The target was a DNA-binding protein from Pseudomonadota.

Target sequence: MQTDYALRALIYLGVRTEGLCSIRQIAQAYGVSEGHMIKVIHRLGMGGFIETVRGRNGGVRLGRAPETILIGAVVRYMEEDLSLLACMEPDGASKAELCALMPACRLRGVLSQAMGAMLGVLDQYTLADVITPHERRRLTEEAG

Starting minibinder sequence: MKKIKKLSKDEKQELLKMAEKLLSMMRQFFYWLGPRIGNKPEGNKEFKKLFFEFKKLLKFIKKA

The two are predicted to dock like this:
């Protein structure tokens, strides 16, 4: 799941806050494909979760403090293309009235509410909350 | 006066696929979050409630 890679990247950067990291370092820390990590990091950059600095001394870092990054916001962003999230958009109010008259749309509405409830639980936790002491030790020690 | 259109085969399959994906996400986040928030256990309680209620909904969708 791309959201899993996104959370791993954010955890790595939330531990290593001094300076810039390379995408290769992040991929190597988790033993995952650098190509997949590049795609995920660029997507996170477009969402403001990660800052990319170009040039020979460039790299990536968190775009916001870990204490301000809600886990639910990351999931919402990474899963943005889900049709359930489309039903949650506020601008669908007139469409919601029409959907209430049709069984498929009513079931979609219930699924959207369930998705929103799950994201609401995740919104109670920040990136800072979910980084474990084990991850802080492990990810700090790989600088070599 | 309840005039309910039948779900088409394609509509039912699409809804089941969405429901199963959501269930998978709920399960993944329940297990991912639990070890990380031991001092804030409210999230795990809420996930358990959501998971139980969602399984009921999935059974209902399969019968519709």
């Amino acid at each position: 799941m791309q959201t899993d890679y996104a959370l791993r990247a954010l955890i790595y950067l939330g531990v290593r806050t001094e300076g810039l990291c390379s995408i290769r370092q992040i991929a190597q820390a988790y033993g995952v494909s650098e190509g997949h990590m590049i795609k995920v990091i660029h997507r996170l950059g477009m969402g403001g979760f990660i800052e990319t600095v170009r040039g020979r001394n460039g790299g990536v870092r968190l775009g916001r403090a870990p204490e301000t990054i809600l886990i639910g916001a990351v999931v919402r962003y990474m899963e943005e293309d889900l049709s359930l999230l489309a039903c949650m958009e506020p601008d669908g109010a007139s469409k919601a009235e029409l959907c209430a008259l049709m069984p498929a749309c009513r079931l979609r509405g219930v699924l959207s509410q369930a998705m929103g409830a799950m994201l609401g639980v995740l919104d109670q936790y920040t990136l800072a909350d979910v980084i474990t002491p084990h991850e802080r030790r492990r990810l700090t020690e790989e600088a070599g | 006066m309840k005039k309910i259109k039948k779900l088409s085969k394609d509509e039912k399959q699409e809804l089941l696929k969405m429901a199963e994906k959501l269930l998978s996400m709920m399960r993944q986040f329940f297990y991912w979050l639990g070890p990380r928030i031991g001092n804030k256990p409210e999230g795990n309680k809420e996930f358990k409630k959501l998971f139980f209620e969602f399984k009921k909904l999935l059974k209902f969708i399969k019968k519709a």

None of these binders was made or assayed, so every structure and every effect on binding is a prediction.

The first candidate changed the binder's Ile37 to Phe and was disfavored by the calculation. Both side chains lay against the target's Tyr125 from a binder loop, and the binder's Glu11 gained contact with target Ala104. An aromatic ring can pair well with tyrosine, but this one found no additional partner. The starting design remained the reference.

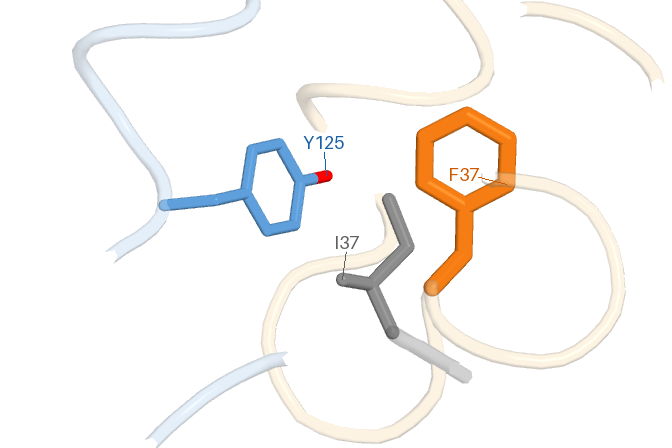
Ile37 to Phe beside target Tyr125, with the old side chain gray, the new one orange and target residues blue. Throughout, dashed lines are the polar contacts of just the one model drawn; the discussion ignores those that don't recur across predictions.

Glu11 to Arg together with Lys40 to Tyr was predicted to diminish binding. In the binder's first helix, Glu11 had lacked a stable partner, and Arg11 only grazed target Met88. In the loop, Tyr40 gave up lysine's faint contact with target Tyr125. The binder also shifted, its Leu7 leaving target Ala104 and its Glu46 leaving target Val121. Neither substitution could be blamed individually.

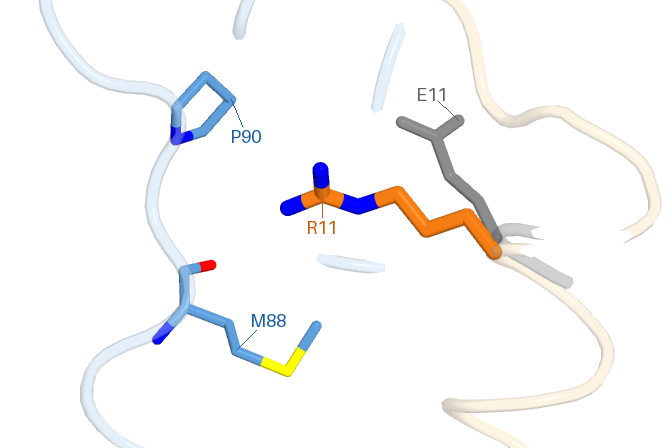
Glu11 to Arg near target Met88 and Pro90, with the old binder overlaid on the new pose.

Combining Leu22 to Phe with Lys40 to Trp gave a candidate that was inferior by the score. Phe22, in the first helix, kept leucine's contacts with target Ala114, Met115 and Met118 and added Leu84, while Trp40 made no lasting contact. Both disfavored pairs had replaced Lys40 with an aromatic residue, hinting that the lysine mattered, though neither isolated it.

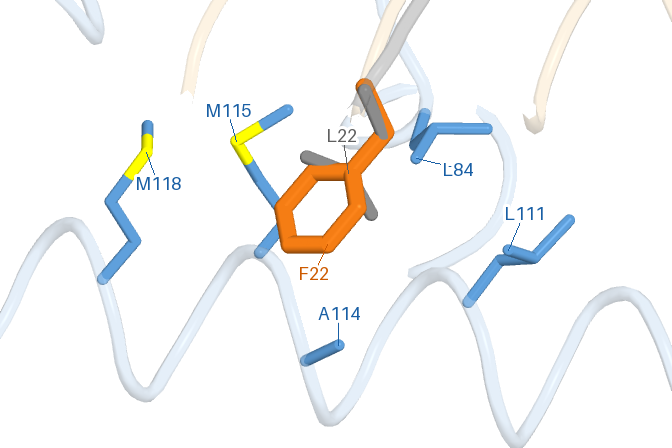
Leu22 to Phe among target Leu84, Leu111, Ala114, Met115 and Met118.

With Ile37 to Leu, the binder was less likely to bind, by the model. Leucine still rested on target Tyr125, so the contacts offered no clear explanation. Since phenylalanine had also fared worse, isoleucine's branching close to the backbone may have suited this loop.

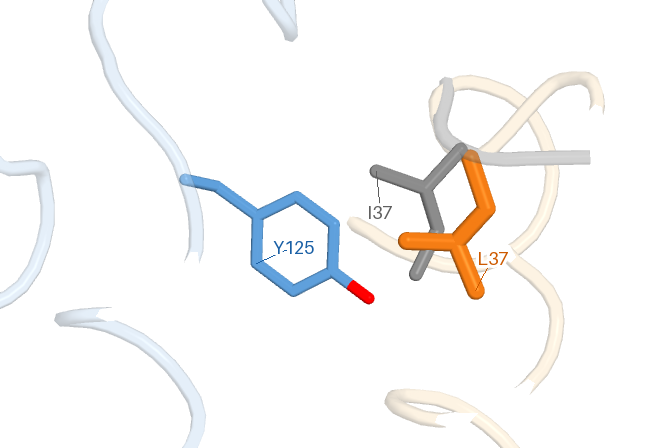
Ile37 to Leu beside target Tyr125.

Phe47 to Leu, in the second helix, was favored by the calculation. Phenylalanine had pressed against target Met118 and Val121, whereas leucine had no persistent target contact. The binder's Glu46 and Leu57 also lost hold of target Val121 and Val110, respectively. These losses did not explain the gain, although a smaller side chain may have relieved crowding. This candidate became the reference.

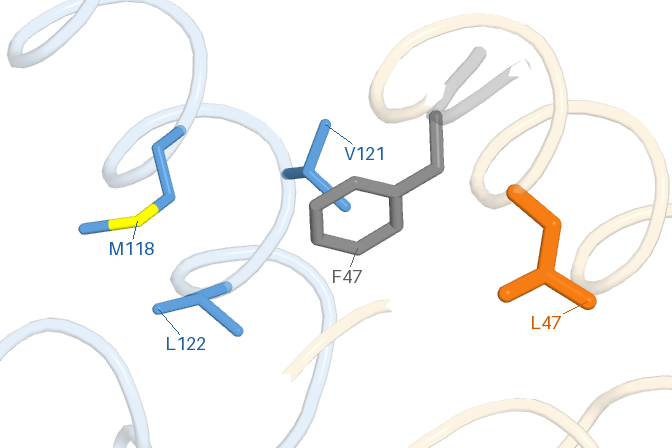
Phe47 to Leu near target Met118, Val121 and Leu122.

Lys21 to Arg with Phe60 to Glu was predicted to boost binding. In the first helix, Arg21 kept lysine's salt bridges to target Glu79 and Asp81 and its contact with Leu82. Arginine's broad charged group may have suited that acidic pair. Near the end of the second helix, Phe60 had only brushed target Leu107, and Glu60 brushed the oppositely charged Arg106 instead. Elsewhere, the binder's Lys40 settled against target Tyr125. The credit could not be divided, and both substitutions joined Leu47 in the new reference.

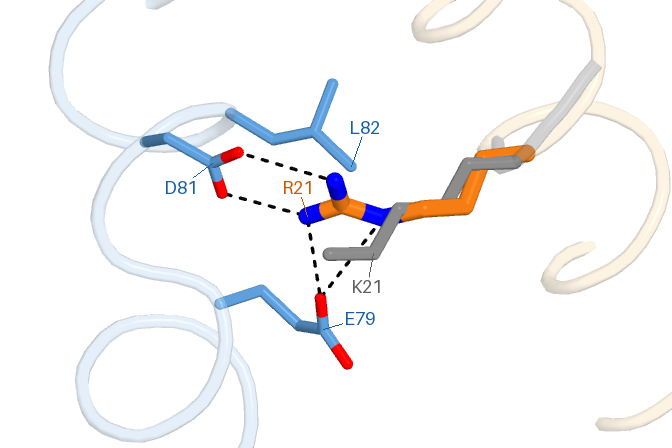
Lys21 to Arg beside target Glu79, Asp81 and Leu82.

Arg36 to Phe was strongly disfavored by the calculation. From the end of the first helix, arginine had hydrogen-bonded to the backbone of target Val130, leaned on Val130 and Thr132, and formed a salt bridge with Glu135. Phenylalanine could supply neither polar interaction, which probably explains why the binder could no longer be placed reliably.

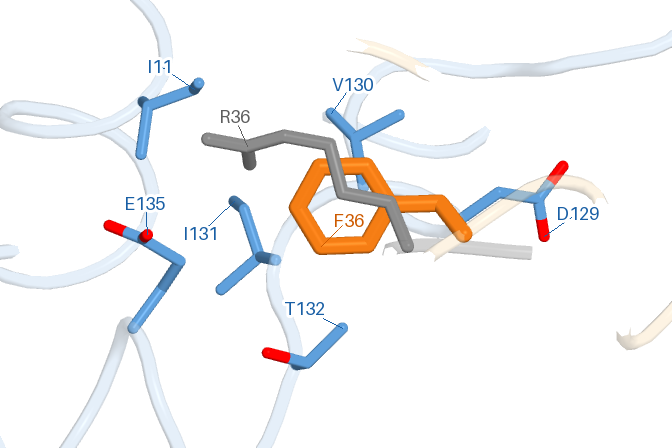
Arg36 to Phe near target Val130, Thr132 and Glu135.

Pairing Lys3 to Glu with Met26 to Gln left predicted binding about the same. Position 3, in the binder's opening loop, had no regular target partner with either charge. Gln26, in the first helix, retained methionine's contact with target Met118 but lost Ala114, while the binder's Leu47 reached target Val121. A polar residue of similar length seemed tolerable there, but the pair was not kept.

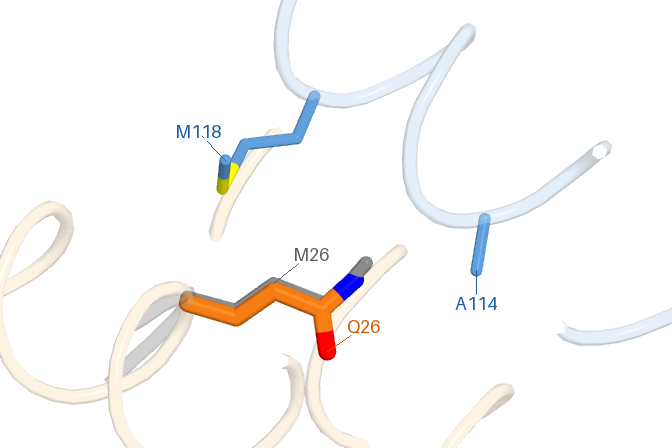
Met26 to Gln near target Ala114 and Met118.

Lys3 to Glu, this time with Gln28 to Phe, was inferior by the score. Glu3 again stayed clear of the target. Gln28, in the first helix, had also been unengaged, but Phe28 reached target Met1, Asp4 and Leu7. Because Glu3 had appeared in a neutral pair, suspicion fell on the ring, perhaps for shielding the charged Asp4 from water. The added contact brought no predicted benefit.

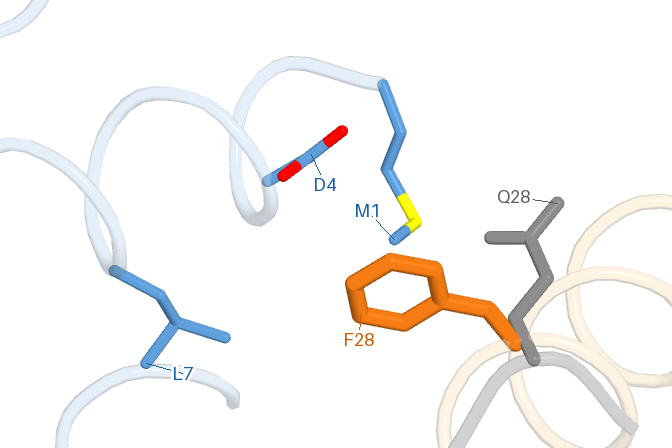
Gln28 to Phe against target Met1, Asp4 and Leu7.

Changing Met18 to Glu made the binder less likely to bind, by the model. This first-helix methionine had nestled against target Asp81, Leu82 and Leu85. Glutamate instead touched Leu84, hydrogen-bonded to Ser83 and formed a salt bridge with Arg108. Meanwhile, the binder's Arg21 lost its bridge to target Asp81, and its Leu16 and Leu22 lost hydrophobic contacts. The new polar bonds apparently did not repay the cost of putting a charge among leucines.

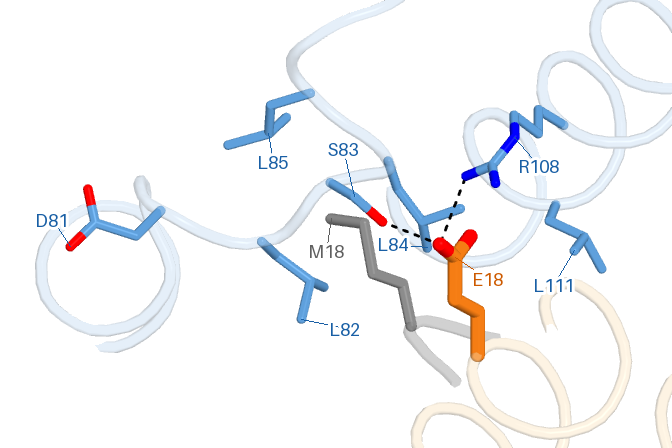
Met18 to Glu near target Asp81, Leu82, Ser83, Leu84, Leu85 and Arg108.

Arg36 to Glu was predicted to diminish binding sharply. As with phenylalanine, no trustworthy pose emerged. Glutamate could not donate arginine's hydrogen bond to the backbone of target Val130, and it would be expected to repel Glu135. Together, the two replacements suggested that this site needed a positively charged hydrogen-bond donor.

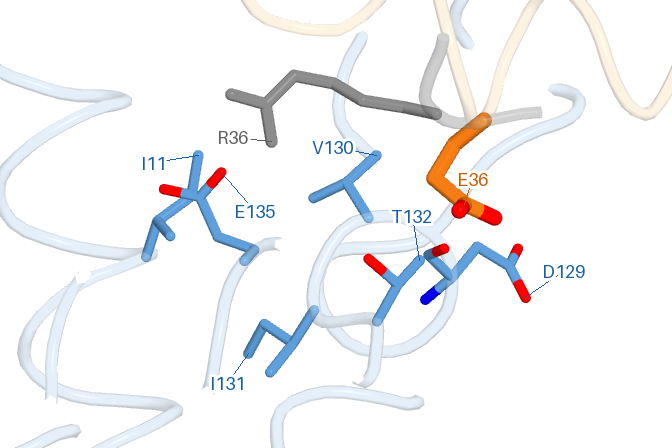
Arg36 to Glu near target Val130, Thr132 and Glu135.

The calculation neither favored nor disfavored Lys49 to Gln. Neither side chain engaged the target from this spot on the second helix, so removing the charge presumably mattered little. The reference kept its lysine.

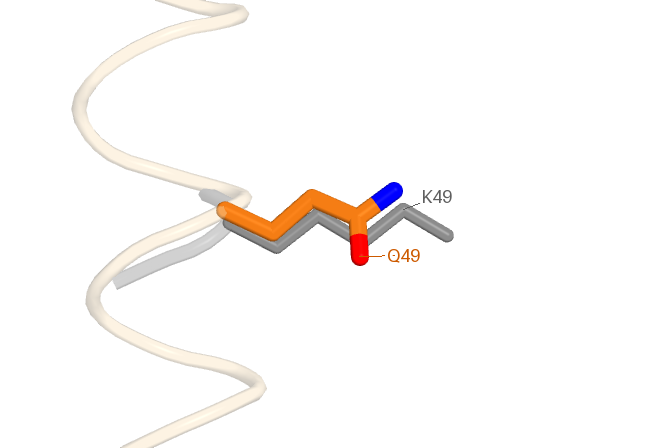
Lys49 to Gln, with no target residue close enough to draw.

Leu50 to Val was about level with the reference by the score. Leucine had spanned target Ala117 and Met118 from the second helix, while the shorter valine reached only Ala117. The binder's Leu47 picked up Met118, possibly compensating. The substitution was not carried forward.

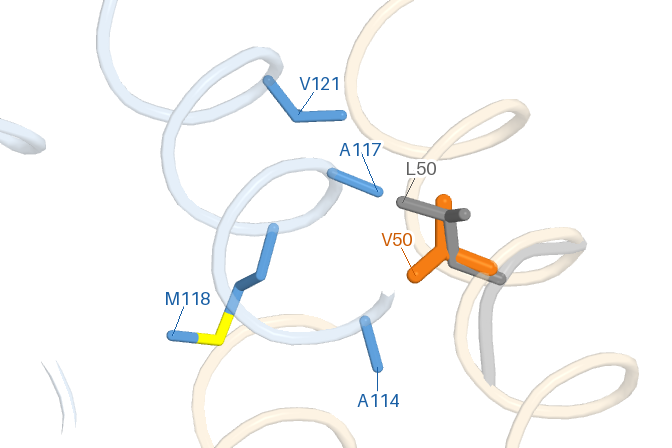
Leu50 to Val near target Ala117 and Met118.

A candidate carrying Glu42 to Leu was far less likely to bind, by the model. At the start of the second helix, glutamate had only skimmed target Tyr125, and leucine skimmed Gln124. Farther away, the binder's Leu16, Met18 and Met26 lost contact with target Leu107, Asp81 and Ala114, respectively. The local contacts did not account for so large an effect. Glutamate may have helped stabilize the helix, since negative charge suits a helix's first turn.

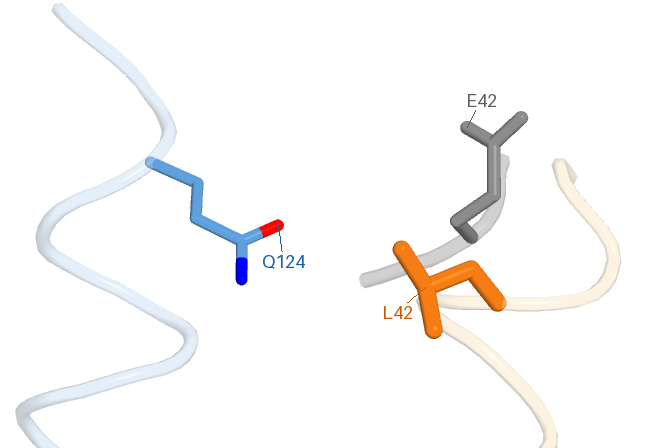
Glu42 to Leu near target Gln124.

Lys40 to Arg plus Leu57 to Phe made little difference to predicted binding. In the reference, Lys40 lay against target Tyr125, made a backbone hydrogen bond to it and formed a salt bridge with Asp129. Arginine preserved all of this and added a hydrogen bond to the backbone of Gln124. In the second helix, Phe57 kept leucine's contact with target Val110 and added Arg106 and Leu107, but the binder's Ile61 lost Leu107. The ring may simply have taken over its neighbor's role. The reference stood.

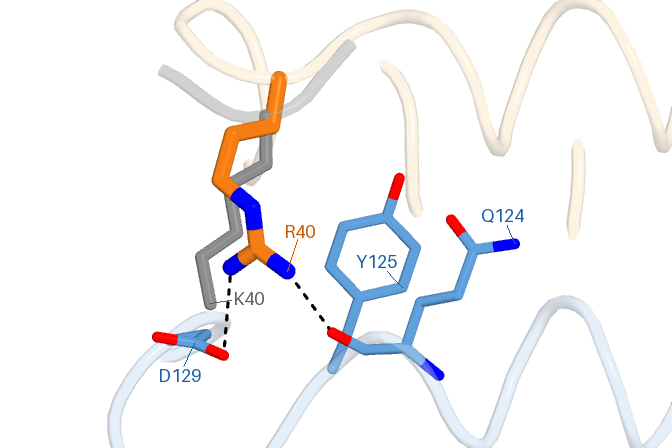
Lys40 to Arg beside target Gln124, Tyr125 and Asp129.

Arg21 to Met proved markedly inferior by the score. The salt bridges to target Glu79 and Asp81 disappeared, along with the contact with Leu82, and methionine found no steady partner. The binder shifted, and its Met18 came away from target Asp81 and Leu82. Since lysine and arginine had both bridged the acidic pair, positive charge here probably anchored the first helix.

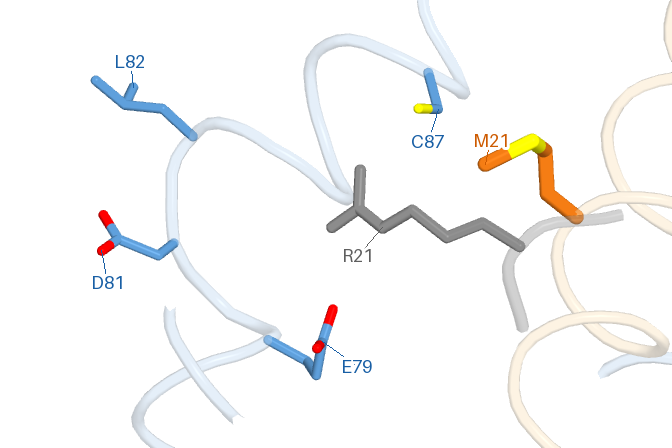
Arg21 to Met near target Glu79, Asp81 and Leu82.

The best design overall carried Phe47 to Leu, Lys21 to Arg and Phe60 to Glu. The calculation strongly favored it over the starting design, and its interface was predicted with confidence.

Final sequence: MKKIKKLSKDEKQELLKMAERLLSMMRQFFYWLGPRIGNKPEGNKELKKLFFEFKKLLKEIKKA

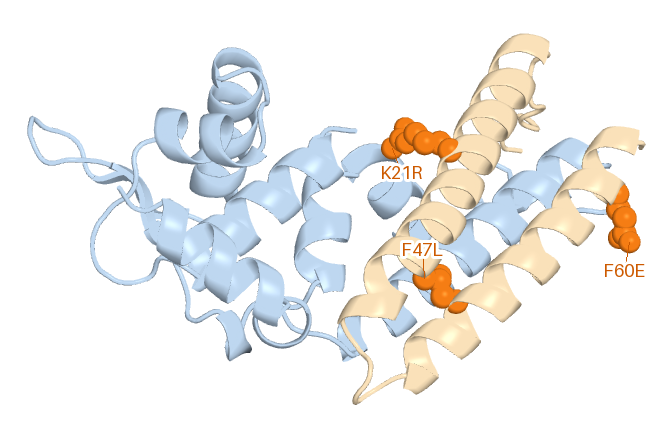
The final complex, with the target pale blue, the binder pale orange and side chains that differ from the start as orange spheres.

The predictions favored a hydrophobic binding face flanked by positive charges. The clearest needs were Arg36, facing target Glu135 and the Val130 backbone, and a basic residue at binder position 21, facing target Glu79 and Asp81. Lysine or arginine at binder position 40 also paired with target Asp129. Between these sites, the binder's Leu22, Met25, Met26, Leu50 and Phe54 covered the target surface around Ala114 and Met118. Its Phe29 and Trp32, never varied, met target Leu7 and nearby hydrophobic residues.

The calculation also preferred methionine to glutamate at binder position 18, isoleucine to leucine or phenylalanine at 37, leucine to phenylalanine at 47, and glutamate to leucine at 42. It argued against removing the positive charge at 21 or 36 and, less certainly, against aromatic residues at 28 or 40. Extra contacts alone were a poor guide to predicted binding.